# Substitutions in a nanobody against a bacterial substrate-binding protein

The target was a bacterial branched-chain amino acid ABC transporter substrate-binding protein.

Target sequence: MSVVDKDTVDGIALSEDKVIKLLITDHLAWEEEYEHLLILQDKINSYLAFCESGQYKEVYEDCEAESVVFEIHFLYEPTQNAYKFLEQIPAQAGELSVAIECRVSGDSDNR

Starting nanobody, numbered sequentially along the chain: EVQLVESGGGLVQAGGSLRLSCVASGIIGVRLGMAWYRQPPGNERDWVATIVLDDTNYADSVKGRFTVSRDNAKNTLYLQMNSLEPEDTATYYCWDERSKIWGQGTLVTVSS

This is the structural model for those sequences.
Amino acid sequence: MSVVDKDTVDGIALSEDKVIKLLITDHLAWEEEYEHLLILQDKINSYLAFCESGQYKEVYEDCEAESVVFEIHFLYEPTQNAYKFLEQIPAQAGELSVAIECRVSGDSDNR
Amino acid sequence: EVQLVESGGGLVQAGGSLRLSCVASGIIGVRLGMAWYRQPPGNERDWVATIVLDDTNYADSVKGRFTVSRDNAKNTLYLQMNSLEPEDTATYYCWDERSKIWGQGTLVTVSS
């Protein structure tokens, strides 16, 4: 499961303070930056719909999430345009409280 | 559900300027790109301008006269139209590439 699978959740966790953490695994390179950004757009919007519909309750039945974090694990360092896109997501998420966290996993894969 | 509402159209003399707005409302996800199209009376819709993040592109017929921009915090797309000509007379439509929806349109009439 990865960023290209817009209809799946790559990972989900619930923290002690009622924050739902959703994982995105992004293994794509940046040579096709625009197409990569379109794939990210679709994945993020599917996650927003997942949160708004309450589908996370199928996993955590007693949970009323108050905020959401999208944690994106990139194999390759995002471009400047990708960071600009990610920075604008909270403003475009409507009433949903969303934060974006990014990790680049290149050092872990080279061992 | 996404709704797009255009405004700012009207009657203007040739050589004049107008600024169109398109407000996106409803439950809206993130949008990478949006566009302006126009439909002259009795004709098909023609592409005018596209904005993706900060990158803009224009049809040759409007390049240098029209400027597309957007304010993501307000979910609003703009089209600044300068040096208007009678050939610019059309209904102008906002287009959202993500949802594949059109706005209702705003009429621009340029008189000589």

All structures and binding effects described here were computed, not measured.

1. The first mutant combined G29S and R31Y in the nanobody's CDR1. G29 had grazed target N45, L48 and Q92, and R31 had grazed target Q41 and Q92. The pair ranked worse, so the starting design remained the parent. No reliable pose emerged to explain why.

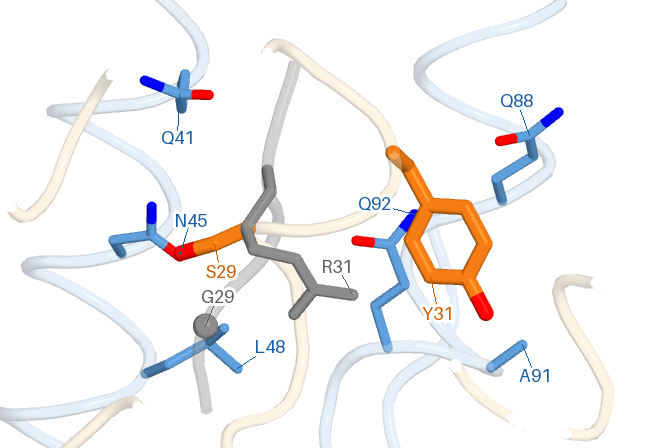
R31Y and G29S overlaid on the parent's pose near target Q41, N45 and Q92, with old side chains gray, new ones orange and target residues blue. The close-ups each come from a single predicted structure, whose polar contacts are dashed; the text follows the consensus of the predictions, so the two can differ.

2. D54N changed a CDR2 residue that formed a salt bridge with target K84, while R98I changed a CDR3 residue lying against target Q41 and N45. Together they were predicted to be deleterious. The new contacts were uncertain. Losing the charge pair may have mattered, but neither substitution was tested alone.

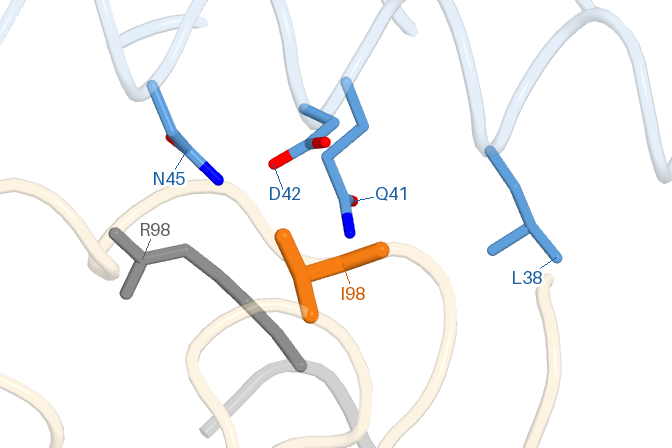
R98I with target L38, Q41, D42 and N45.

3. R98I was next paired with L53F, at a CDR2 leucine resting on target N81 and F85. This mutant was inferior by the score. It could not be placed with confidence, leaving open whether the larger ring, the branched isoleucine or both were responsible.

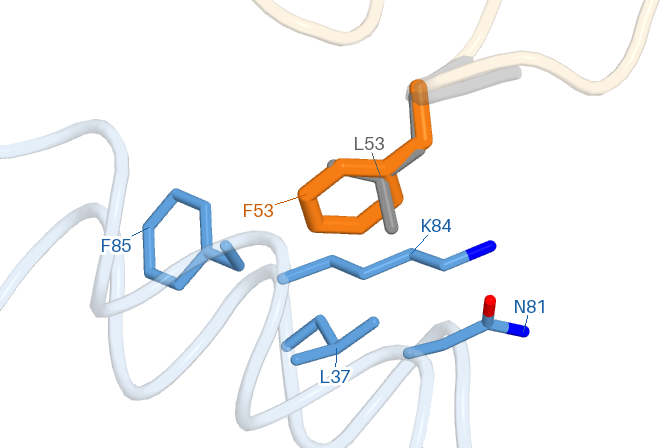
L53F overlaid on the parent's pose near target N81 and F85.

4. G29H came with V30Q. Nanobody V30 had nestled against target F85, I89 and Q92, with its backbone hydrogen-bonded to target N45. The mutant ranked worse and gave no dependable pose. A polar amide plausibly suited this largely hydrophobic patch poorly, although the histidine may have contributed.

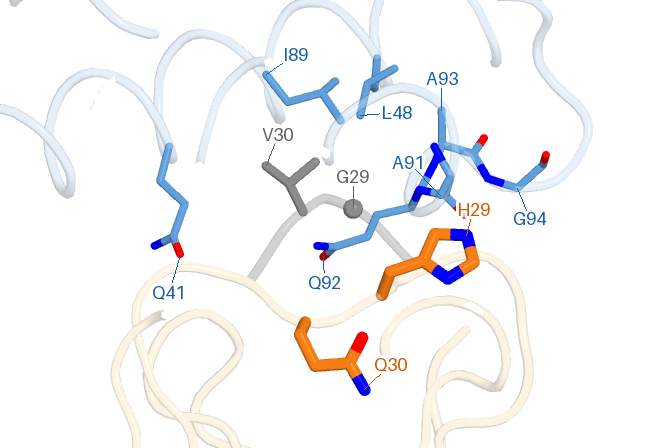
V30Q and G29H overlaid on the parent's pose near target L48, I89 and Q92.

5. L53Y and R98K altered the leucine beside target N81 and F85 and the arginine beside target Q41 and N45. The combination was predicted to be deleterious. Its geometry was unresolved, but keeping a positive charge at nanobody position 98 was evidently insufficient in this pairing.

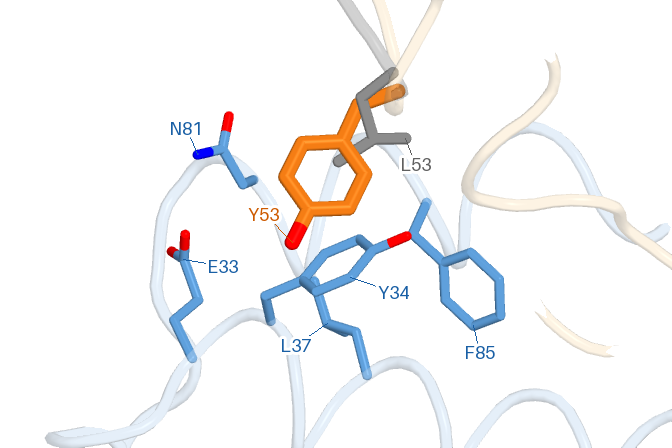
L53Y with target Y34, L37, N81 and F85.

6. L53D alone replaced that same leucine next to target N81 and F85. It ranked worse than the parent. Although no trustworthy pose was obtained, a likely cost was exchanging a hydrophobic contact for a carboxylate, which sheds its water reluctantly beside a nonpolar ring.

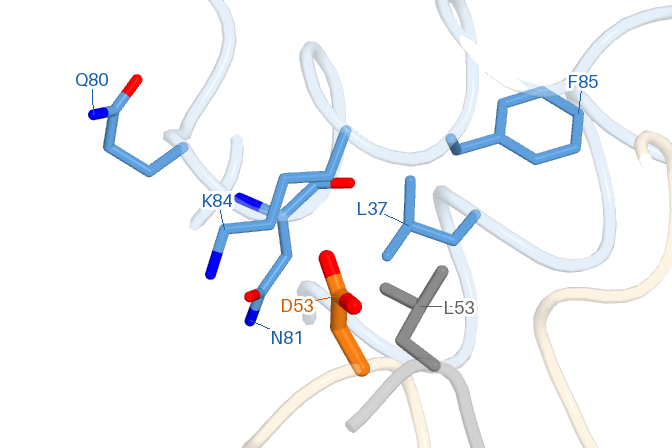
L53D with target N81, K84 and F85.

7. I27K and L32S both lay in CDR1. I27 had only brushed target E52, whereas L32 sat among target Y34, L37, L38, Q41 and F85 and made a backbone hydrogen bond to that glutamine. By the score, the mutant was inferior. Its placement was uncertain, but removing the well-surrounded leucine seemed the likelier cause.

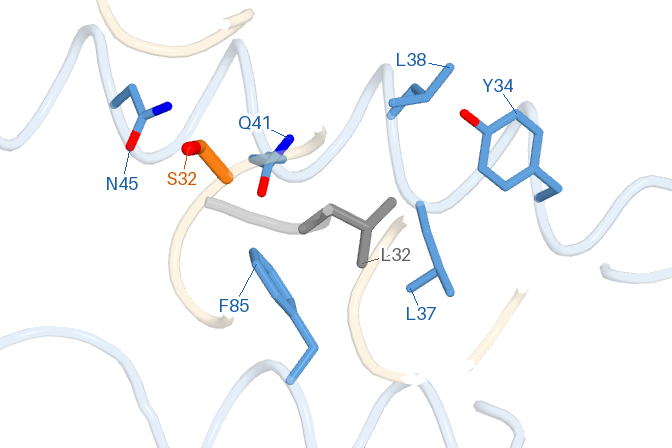
L32S with target Y34, L37, L38, Q41 and F85.

8. L32F, on its own, put an aromatic ring where the leucine had met target L37, L38 and their neighbours. The substitution was predicted to be deleterious, and no clear binding mode emerged. Because phenylalanine is also hydrophobic, the result suggested that this site selected for size and shape too.

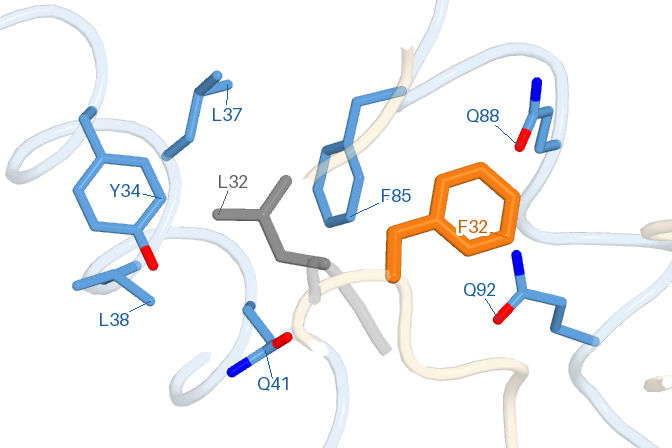
L32F overlaid on the parent's pose near target Y34, L37, L38 and F85.

9. V30I accompanied L32F, enlarging two residues that both contacted target F85. The pair ranked worse, with no reliable contacts to inspect. Isoleucine did not make up for L32F, though its own effect remained unknown.

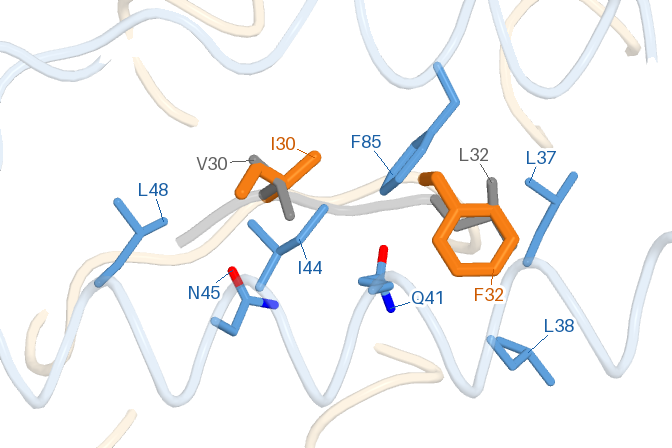
V30I and L32F with target L37, Q41, I44 and F85.

10. R31P replaced an arginine in slight contact with target Q41 and Q92, and G33D replaced a glycine with no consistent target partner. The result was inferior by the score. The pose was unresolved. Both substitutions restrict backbone freedom, so they may have disturbed the loop around nanobody L32.

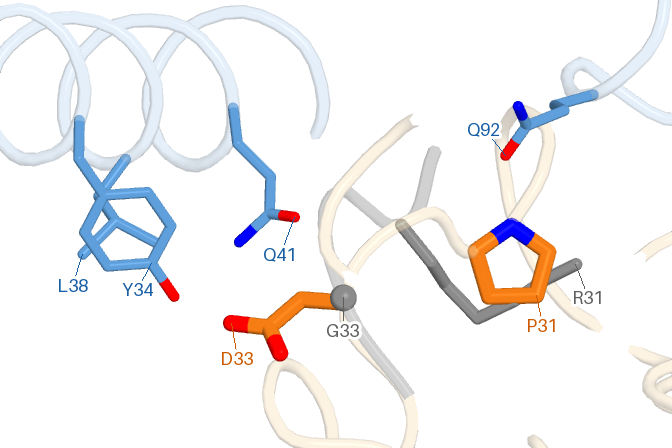
R31P and G33D overlaid on the parent's pose near target Y34, L38, Q41 and Q92.

11. I28H was combined with R98L. Nanobody I28 had skimmed target Q92, A93 and G94, while R98 leaned on target Q41 and N45. This mutant ranked worse. Without a credible pose, the cause could not be assigned to either position.

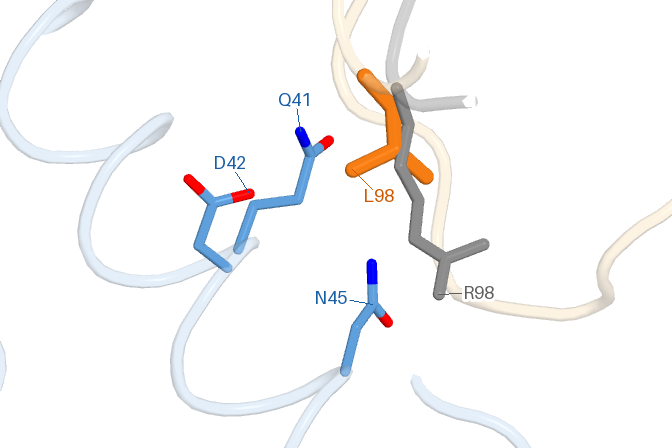
R98L with target Q41, D42 and N45.

12. G29D added an acid where glycine had lightly met target N45, L48 and Q92, and R98K shortened the basic side chain beside target Q41 and N45. The pair was predicted to be deleterious. The modelled complex was too uncertain to explain this, and the starting design was still the parent.

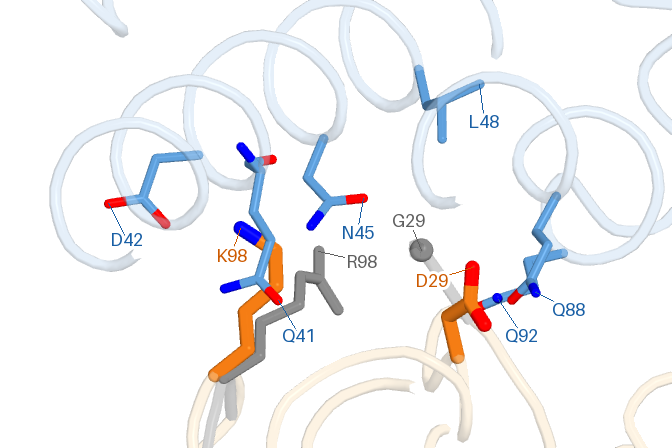
R98K and G29D overlaid on the parent's pose near target Q41, N45, L48 and Q92.

13. R98Y alone replaced the arginine lying against target Q41 and N45. It ranked far better and became the parent. The tyrosine kept both contacts and also reached target D42. Elsewhere, nanobody I28 gained contacts with target E52 and L96, while nanobody V52 loosened from target Y34. A rigid ring with a polar tip probably covered this polar helical surface better than the flexible arginine had.

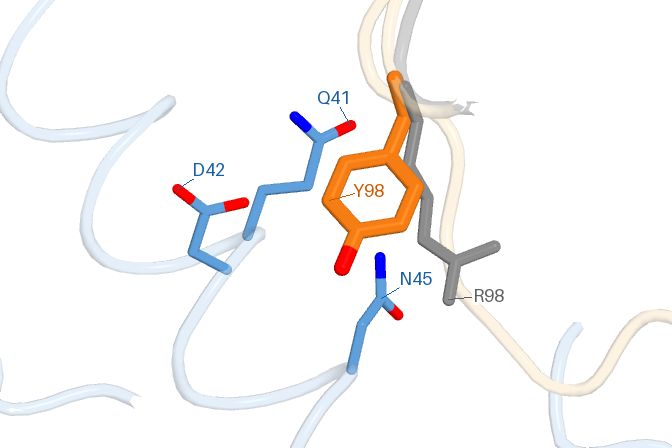
R98Y with target Q41, D42 and N45.

14. G33T and V52F were added to the R98Y parent, in which G33 had no stable target contact and V52 only grazed target Y34. The mutant was superior by the score, and both substitutions were kept. T33 hydrogen-bonded to target Y34, and F52 settled against target Y34 and L37. Nanobody I28 lost contact with target A93 and L96, as did nanobody V30 with target Q41. Fuller engagement of the target tyrosine probably outweighed those losses, though the credit could not be divided.

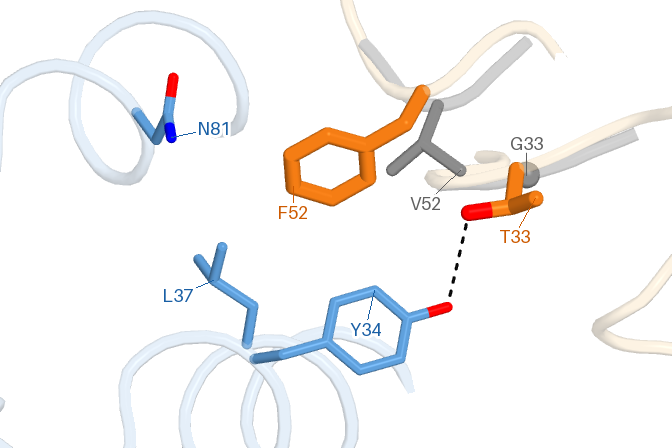
V52F and G33T with target Y34, L37 and N81.

15. G29L and E97Q came next. In the parent, G29 lay at the fringe of target N45, L48 and P90, and E97 in CDR3 hydrogen-bonded to target Y34. Predicted to be beneficial, the pair was carried forward. L29 rested on target N45, and Q97 hydrogen-bonded to target Q41. The nanobody's backbone bond to that glutamine shifted from L32 to V30. Nanobody I28 regained target A93 and L96, while nanobody T33 lost its bond to target Y34. The gain may have reflected added packing, the rearranged hydrogen bonds or both.

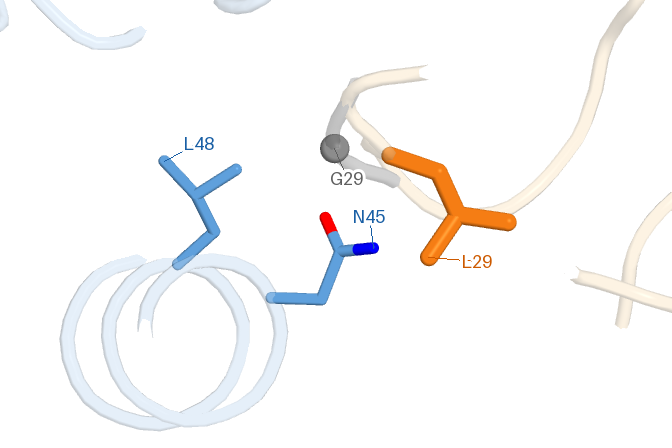
G29L with target N45 and L48.

16. V30H was paired with Q97F. V30 had fitted against target I44, F85, I89 and Q92, with backbone bonds to target Q41 and N45, and Q97 had also bonded to target Q41. The mutant ranked far worse and was dropped. H30 held no persistent contact, and F97 merely brushed target Y34. Nanobody L32 recovered its backbone bond to target Q41, but nanobody R31 lost one to target Q92, and nanobody I28 left target A93 and L96. A bulkier, polar ring may have unseated CDR1, while phenylalanine could not replace the glutamine's hydrogen bond.

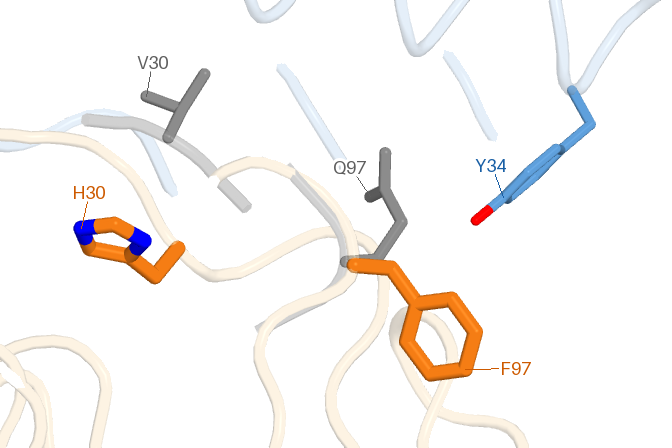
V30H and Q97F near target Y34, with the parent overlaid on the mutant's pose.

17. V30M alone lengthened the side chain facing target I44, F85, I89 and Q92. It was inferior by the score, so the parent was retained. Methionine kept both backbone bonds and reached target L48 and A93, but no longer touched target I44. Nanobody D54 traded a hydrogen bond with target Q88 for a salt bridge with target K84. Compact valine probably fitted this spot better despite its shorter reach.

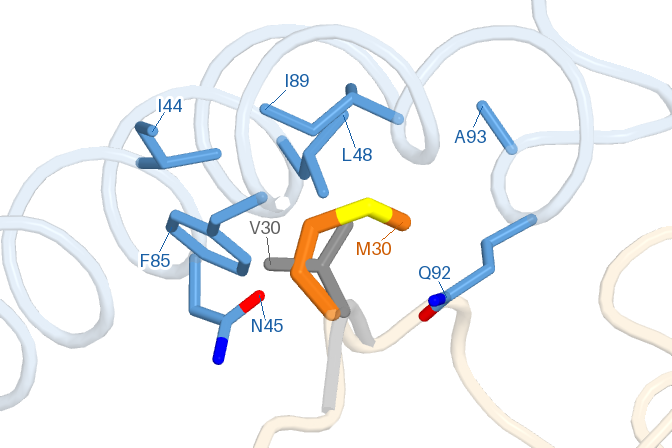
V30M with target I44, L48, F85, I89 and A93.

The best design was mutant 15, which carried G29L, G33T, V52F, E97Q and R98Y. It ranked far better than the start, and its interface was predicted with confidence.

Final sequence: EVQLVESGGGLVQAGGSLRLSCVASGIILVRLTMAWYRQPPGNERDWVATIFLDDTNYADSVKGRFTVSRDNAKNTLYLQMNSLEPEDTATYYCWDQYSKIWGQGTLVTVSS

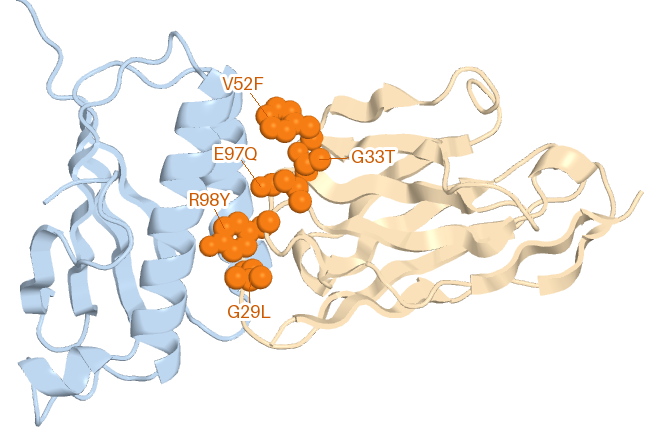
The final complex, with the target pale blue, the nanobody pale orange and the side chains that differ from the start as orange spheres.

Against this mostly helical site, the predictions favored an aliphatic CDR1. Nanobody V30 fitted against target I44, F85 and I89, with backbone bonds to target Q41 and N45, and nanobody L32 met target L37, L38 and F85. Nanobody I28 and L29 extended the packing toward target L96 and N45, respectively. In CDR2, the favored design had an aromatic F52 against target Y34 and L37 and a nonpolar L53 against target N81 and F85.

For the polar surface, the predictions favored hydrogen-bonding partners. The clearest single gain was tyrosine at nanobody position 98, which in the final model covered target Q41, D42 and N45 and bonded to the aspartate. Nanobody Q97 bonded to target Q41, and nanobody D54 and N72 to target Q88. The substitutions at nanobody positions 29, 33, 52 and 97 were supported only as pairs.

The predictions argued most directly against methionine at nanobody position 30, phenylalanine at 32 and aspartate at 53. Polar replacements at 30 and 32 also appeared unfavorable, although each was tested alongside another substitution.